Engineer: The target is a DUF6265 domain-containing protein from Flavobacterium: MRQFFLFSALSLLLFSCTNNSKNEKIKASEWLLGEWVNQSKEGIVSENWSQPNDSTLVAGSFFIKEKDTLHFENIALTEKDGELLYETTIQGQNDDKPIVFPLLSETENELVFENLQNDYPQKIKYQRNSKSVITISISGKQAKKVVSEQFKMTKIK

The starting design is a 64-residue helical minibinder: MSPLQEFFQRMEALIKEMADELEKAEDNEEAFLEIMSRYSPKMRAVQIEFWEKNGGAAAFAKAQ

Modelled complex:
Amino acid sequence: MRQFFLFSALSLLLFSCTNNSKNEKIKASEWLLGEWVNQSKEGIVSENWSQPNDSTLVAGSFFIKEKDTLHFENIALTEKDGELLYETTIQGQNDDKPIVFPLLSETENELVFENLQNDYPQKIKYQRNSKSVITISISGKQAKKVVSEQFKMTKIK
Amino acid sequence: MSPLQEFFQRMEALIKEMADELEKAEDNEEAFLEIMSRYSPKMRAVQIEFWEKNGGAAAFAKAQ
């Protein structure tokens, strides 16, 4: 069989095959599922991930420092048209509207989201260190300097 | 009150209750883990209910 015929047949197969890779990026992100905590002298950080449907992961993230400091952030991770979007909503910030961080890069053990239009953070990174340990990092420019924070989180469920 | 504001109020109430229990537990690791394990499912249920009623990523924009 001539090589031109094979290329033509392959091209036809590619056109005939619909993209059935639905929710591929959400599936690759399922290692986020669970209840994650960091407890230190500076306070408690918790982030709890669940999956309400095949195309969505959601999380509540909070920080507690003594009884007088509480921060809550609602997070949605959704896949639409092959794009993974990280949305975060903080009551009283951005008129309660979400801030969207599109996926910048991914590996088997890392997800990086970025929004250069946001003041802070501009980058959000999740690293899988093991089945029971992840590292969450946020970073961005403040006063023309890169600032970063990270939290090593241990799975409790 | 919007669905999003109601969601935040329910979540804030749960987190405040949990924070009060965590304060009483101080540095007791066993009590910390027990408290977290009771409140995490409650918060998850509220989040899932909100997403199911208001739909996906667009839910926050619509719920405004």
């Amino acid at each position: 069989m001539r090589q031109f015929f094979l290329f033509s047949a392959l091209s036809l197969l590619l056109f005939s095959c619909t993209n059935n890779s639905k929710n591929e990026k959400i599936k690759a992100s399922e290692w986020l599922l669970g209840e994650w905590v960091n407890q230190s002298k500076e306070g408690i950080v918790s982030e709890n991930w669940s999956q309400p449907n095949d195309s969505t992961l959601v999380a509540g993230s909070f920080f507690i420092k003594e009884k007088d400091t509480l921060h809550f952030e609602n997070i949605a991770l959704t896949e639409k048209d092959g794009e993974l979007l990280y949305e975060t909503t903080i009551q009283g910030q951005n008129d309660d509207k979400p801030i969207v961080f599109p996926l910048l890069s991914e590996t088997e053990n890392e997800l990086v989201f970025e929004n250069l239009q946001n003041d802070y953070p501009q980058k959000i990174k999740y690293q899988r260190n093991s089945k029971s340990v992840i590292t969450i990092s946020i970073s961005g420019k403040q006063a023309k300097k890169v600032v970063s924070e990270q939290f090593k989180m241990t799975k409790i469920k | 009150m919007s669905p999003l504001q109601e969601f935040f109020q329910r979540m804030e109430a749960l987190i405040k209750e949990m924070a009060d229990e965590l304060e009483k537990a101080e540095d007791n690791e066993e009590a910390f883990l027990e408290i977290m394990s009771r409140y995490s499912p409650k918060m998850r249920a509220v989040q899932i209910e909100f997403w199911e009623k208001n739909g996906g990523a667009a839910a926050f924009a619509k719920a405004q």

What is the site like?

Analyst: It is a face of strands bordered by loops, where the target's hydrophobic Phe62, Ile64 and Phe72 lie among polar residues such as Glu35, Asn48 and Asn74. All structures and outcomes here are computed, and none has been checked experimentally.

Engineer: The first round gives the binder M11Q and I15L in helix 1 and R44E in helix 2. What happens?

Analyst: The starting design has no reliable placement, so its contacts are unknown. The mutations are predicted to boost binding, and this becomes the running best. Gln11 rests on target Phe72, Leu15 covers target Phe62, Ile64 and Phe72, and Glu44 hydrogen-bonds to target Asn48. Hydrophobic fit plus a polar anchor may settle the helices, though no mutation can be credited alone.

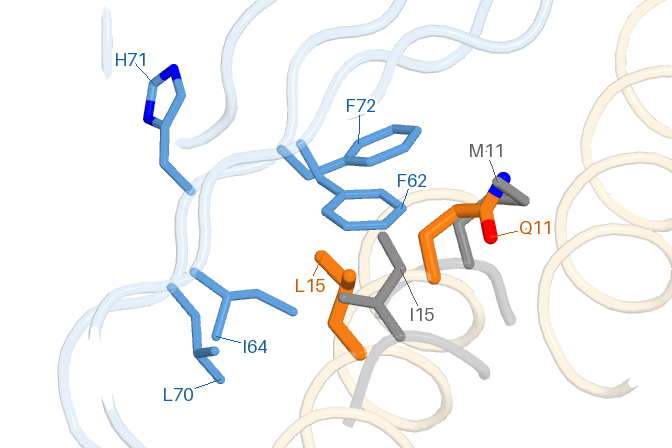
I15L and M11Q, with old side chains gray, new ones orange, and target residues including Phe62, Ile64 and Phe72 blue. Here and below, any dashes link polar atoms that lie close in one sampled model; the text goes by what most predictions agree on, which may be fewer bonds.

Engineer: What about M18A, M43L and F60L?

Analyst: Met18 and Met43 both touch target Phe62, and Met43 also meets target Phe72. Phe60, in helix 3, has no steady partner. The modelled interaction gets much weaker, with no dependable pose. The aromatic patch may need methionine's flexible reach.

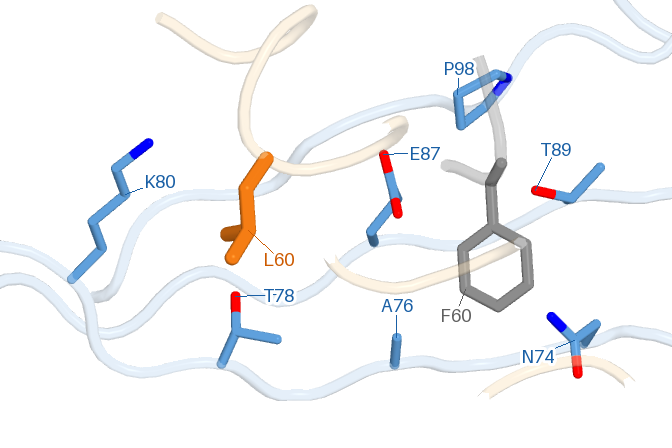
F60L overlaid on the earlier pose, with target Glu87, Thr89 and Pro98.

Engineer: And F8L, E44T and Q47K?

Analyst: Phe8 lies against target Phe72, Thr89, Ile90 and Gln91. Glu44 bonds to target Asn48, while Gln47 touches target Val58 and hydrogen-bonds to target Asn74. The set is computed to be highly unfavorable, leaving the placement uncertain. Losing a broad ring and altering both polar anchors could each contribute.

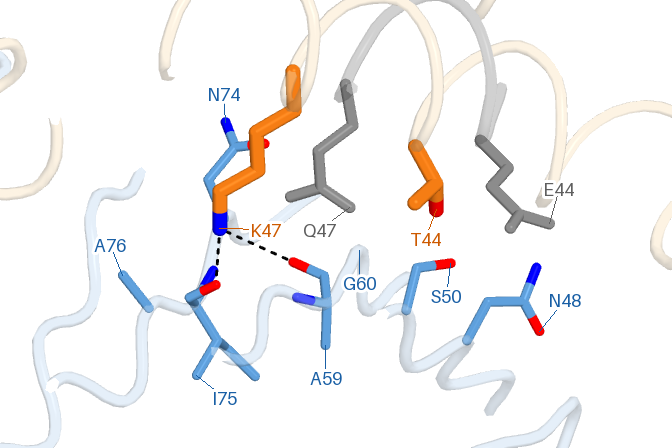
Q47K and E44T, with target Asn48, Ser50 and Asn74.

Engineer: How do Q47A and A57T fare?

Analyst: Gln47 holds target Val58 and Asn74, whereas Ala57 has no regular contact. The pair is predicted to diminish binding sharply. No clear pose emerges, probably because alanine cannot supply glutamine's hydrogen-bonding amide.

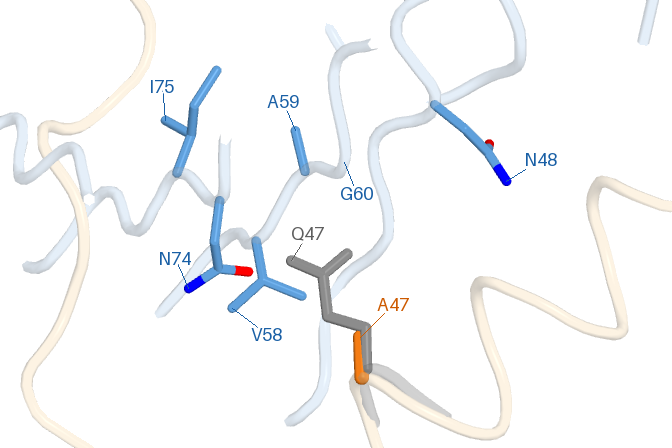
Q47A overlaid on the earlier pose, with target Val58 and Asn74.

Engineer: What comes of F7I, F8H and F32D?

Analyst: Phe7 touches target Phe72 and Asn74, Phe8 shares that Phe72, and Phe32 covers target Val37, Gln39 and Ile44. The modelled interaction gets far weaker, and the binder cannot be placed reliably. Smaller or more polar side chains presumably cover these surfaces poorly.

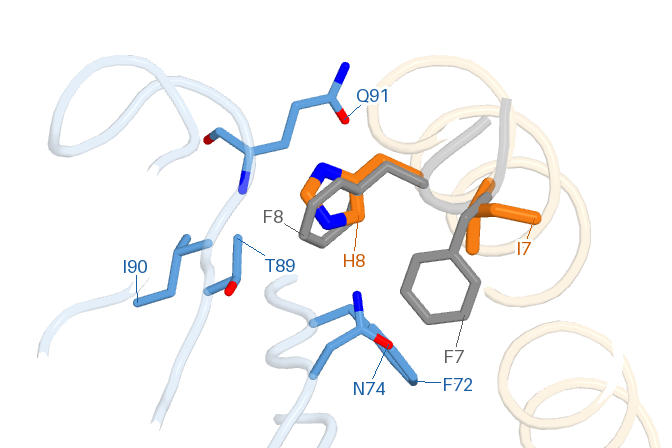
F8H and F7I, with target Phe72, Asn74 and Thr89.

Engineer: Suppose the mutations are F8Q and E23D?

Analyst: Phe8 spans target Phe72 and the stretch from Thr89 to Gln91, and Glu23 leans on target Lys67. This is computed to be very unfavorable, with no trustworthy pose. Glutamine lacks the ring and aspartate shortens the acid's reach, so either could matter.

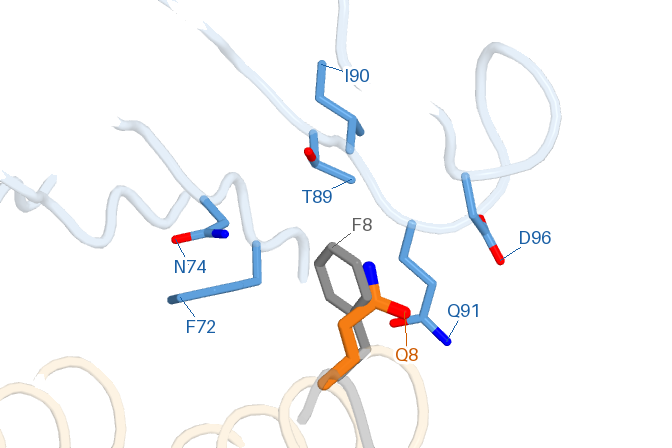
F8Q, with target Phe72, Thr89, Ile90 and Gln91.

Engineer: And F8H, L15Y and E23D together?

Analyst: Phe8 and Glu23 have those same partners, and Leu15 sits on target Phe62, Ile64 and Phe72. Predicted binding diminishes greatly, and the placement becomes unclear. Tyrosine may crowd the hydrophobic patch, although replacing Phe8 could be enough.

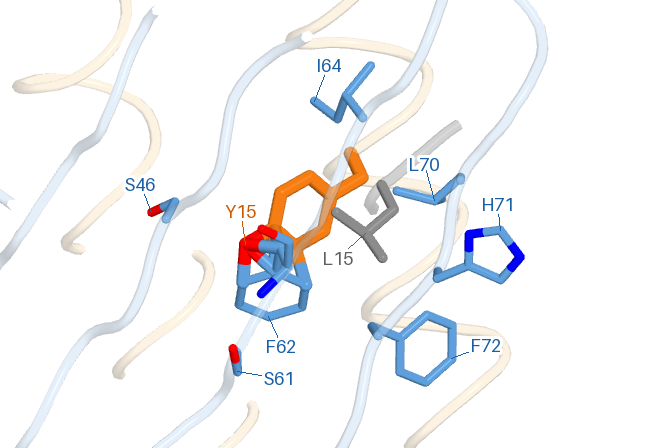
L15Y, with target Phe62, Ile64 and Phe72.

Engineer: What do F8V, M18E and Q64A do?

Analyst: Phe8 and Met18 touch target Phe72 and Phe62 respectively, while the binder's terminal Gln64 has no steady contact. The modelled interaction weakens severely, without a credible pose. Valine may be too short, and glutamate would bring charge against a nonpolar ring.

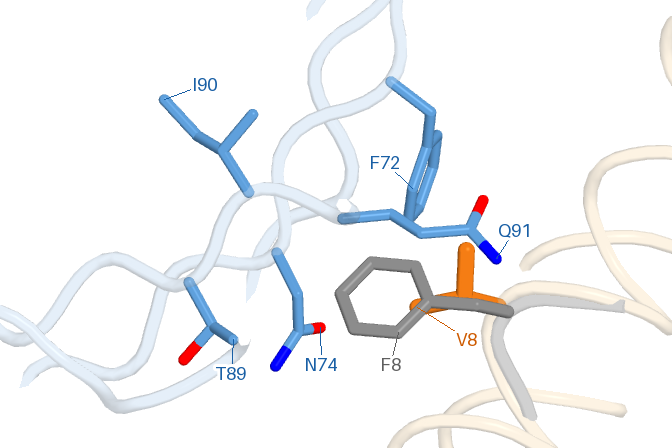
F8V overlaid on the earlier pose, with target Phe72, Thr89 and Ile90.

Engineer: How about S40A, Q47I and A61D?

Analyst: Ser40 hydrogen-bonds to target Glu35 and Gln47 to target Asn74, while Ala61 lacks a consistent partner. The combination is computed to be strongly unfavorable. The pose is unresolved, plausibly because neither alanine nor isoleucine can make those side-chain bonds.

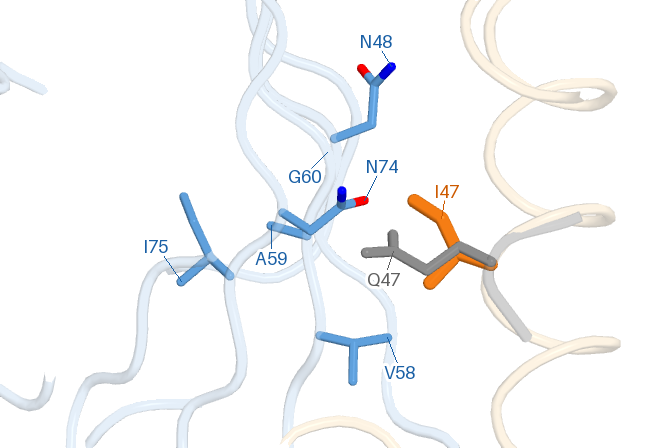
Q47I, with target Val58, Ala59 and Asn74.

Engineer: And S40A, W51V and F60L?

Analyst: Ser40 bonds to target Glu35, Trp51 covers target Pro52, Thr56 and Val58, and Phe60 has no stable contact. These are predicted to diminish binding heavily, and no reliable placement remains. Valine probably cannot cover what tryptophan does, and the missing serine hydroxyl may add to the cost.

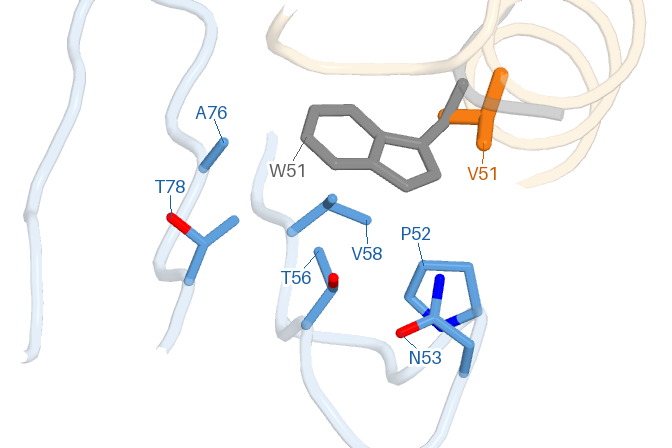
W51V overlaid on the earlier pose, with target Pro52, Thr56 and Val58.

Engineer: What about A58L and F60L?

Analyst: Neither Ala58 nor Phe60, both in helix 3, touches the target steadily. The modelled interaction gets much stronger, and both mutations join the running best. Leu58 rests on target Pro98, with a backbone hydrogen bond to target Glu87, while Leu60 makes no lasting contact. Elsewhere, binder Glu29 gains a hydrogen bond to target Gln39, and binder Leu4 leaves target Thr89. Leucine against proline's nonpolar ring may secure helix 3, but its effect is not isolated.

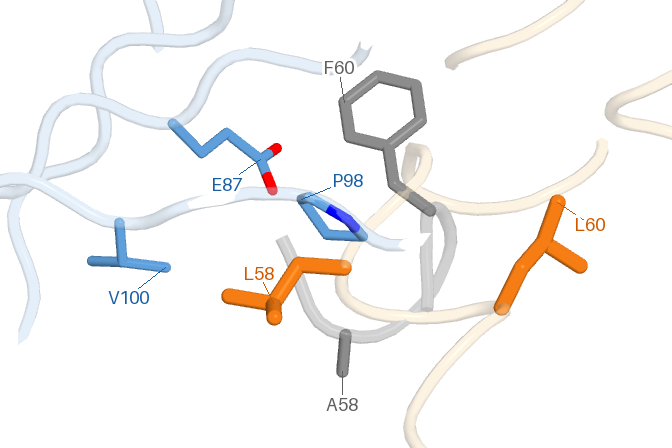
F60L and A58L, the old binder overlaid on the new pose, with target Glu87, Pro98 and Val100.

Engineer: What follows from M18K, R38K and S40A?

Analyst: Met18 touches target Phe62, Ser40 bonds to target Glu35, and Arg38 has no regular partner. The round is computed to be very unfavorable, with no convincing pose. Charge beside the aromatic patch and the lost hydroxyl are both plausible causes.

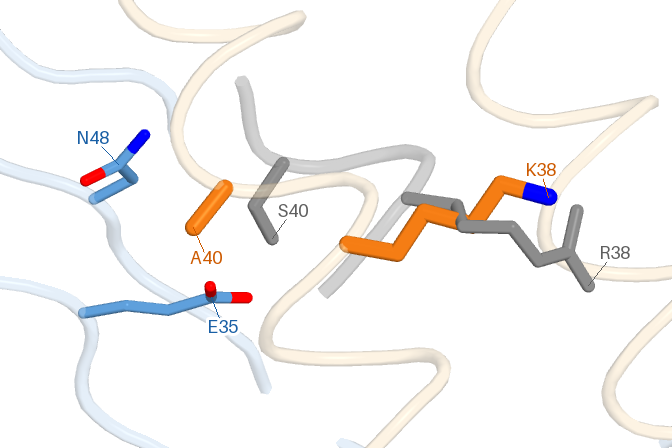
S40A and R38K, with target Glu35 and Asn48.

Engineer: And S37Q with I48L, in helix 2?

Analyst: Ser37 has no steady contact, and Ile48 only grazes target Ser50, Pro52 and Val58. Predicted binding is essentially unchanged, so the running best stays. Gln37 finds no consistent partner, Leu48 settles on target Pro52, and binder Glu29 loses its bond to target Gln39. Both mutated positions seem peripheral.

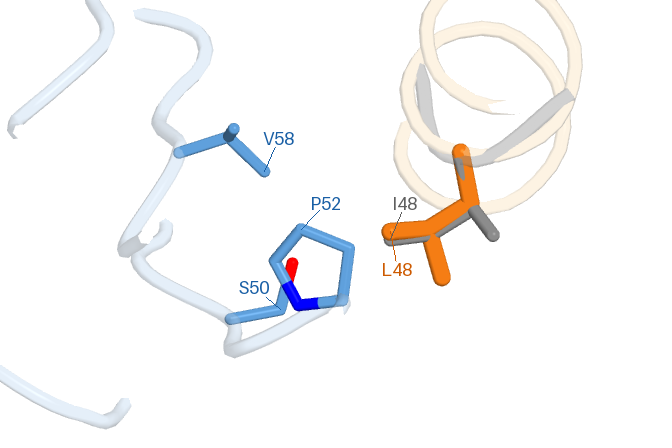
I48L, with target Ser50, Pro52 and Val58.

Engineer: How do L4S, F32G and L33I compare?

Analyst: Leu4 touches target Asp96, Phe32 covers target Val37, Gln39 and Ile44, and Leu33 meets target Ile156. The modelled interaction gets far weaker. Ile33 keeps its contact, but Ser4 only brushes its partner and Gly32 holds none. The pose shifts, and despite some new contacts, binder Phe7 leaves target Phe72 and Asn74, and binder Phe8 leaves target Ile90. The larger side chains may have kept the helices aligned.

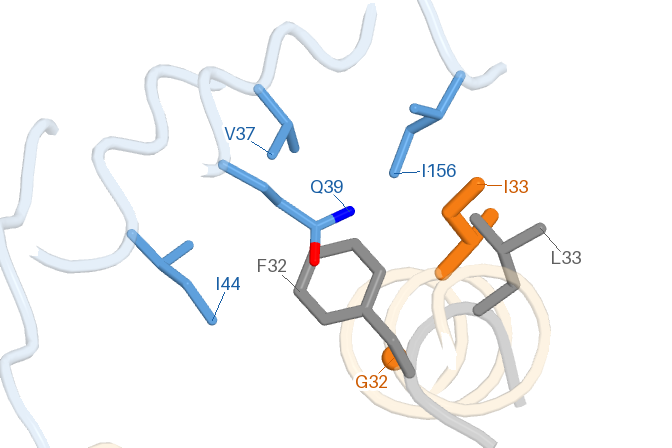
F32G and L33I, with target Val37, Gln39, Ile44 and Ile156.

Engineer: What about L4K with I48L?

Analyst: Leu4 rests on target Asp96, and Ile48 skims target Ser50, Pro52 and Val58. The pair is predicted to diminish binding greatly. Leu48 still only skims, while Lys4 hydrogen-bonds to the backbone of target Asp96. Binder Gln5 and Gln11 also gain hydrogen bonds, but Phe7 and Phe8 lose the same contacts as in the previous round. Since I48L was tolerated alongside S37Q, lysine is the likelier cause, perhaps trading aromatic packing for less useful polar bonds.

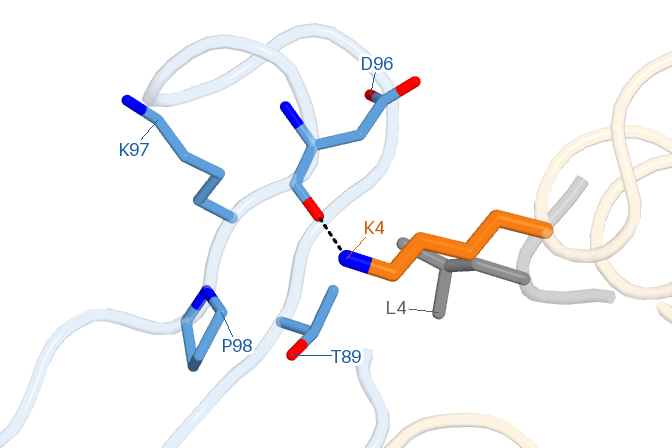
L4K, with target Thr89, Asp96 and Pro98.

Engineer: And S37Q with S40A?

Analyst: Ser37 has no steady partner, and Ser40 bonds to target Glu35. This is computed to be highly unfavorable. Gln37 brushes target Ile156, and Ala40 touches target Glu35 without the hydrogen bond. Binder Leu15 trades target Ile64 and Leu70 for Phe72, and binder Ala19 leaves target Ile64. S37Q was tolerated earlier, which points to the missing hydroxyl at position 40.

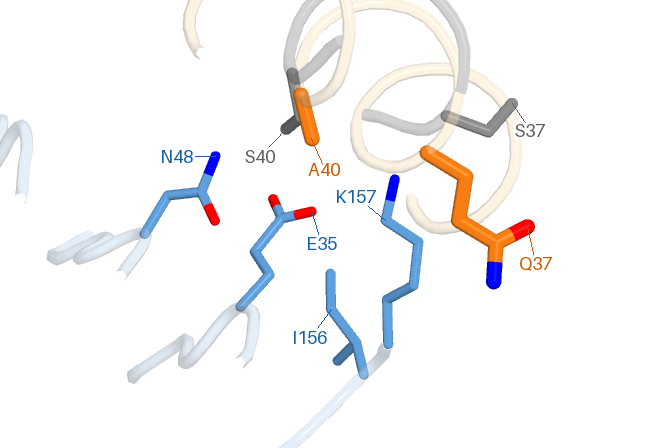
S40A and S37Q, with target Glu35, Asn48 and Ile156.

Engineer: Which design is best overall?

Analyst: The one carrying M11Q, I15L, R44E, A58L and F60L, with a confidently modelled interface and much stronger predicted binding than the start: MSPLQEFFQRQEALLKEMADELEKAEDNEEAFLEIMSRYSPKMEAVQIEFWEKNGGALALAKAQ

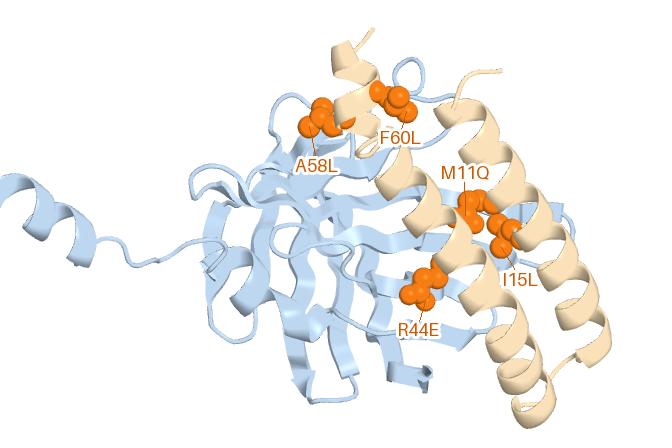
The final complex, target pale blue and binder pale orange, with side chains that differ from the start as orange spheres.

Engineer: What does this target want from a binder?

Analyst: The predictions favor hydrophobic cover over target Phe62, Ile64 and Phe72, supplied by the binder's aromatic Phe7 and Phe8 and by Leu15, Met18 and Met43. Around that core, they favor large rings at binder positions 32 and 51, leucine at 4, and Leu58 against target Pro98. The preferred polar anchors are a hydroxyl at 40 for target Glu35 and an amide at 47 for target Asn74. Binder Gln11 and Glu44 are retained, the latter now resting on target Ser50, while positions 37 and 48 appear more tolerant.

Because the mutations came in groups, these individual preferences are inferences. The predictions argue against shrinking the interface rings, putting charge on the hydrophobic patch, removing the polar anchors, or gaining hydrogen bonds at the expense of aromatic packing.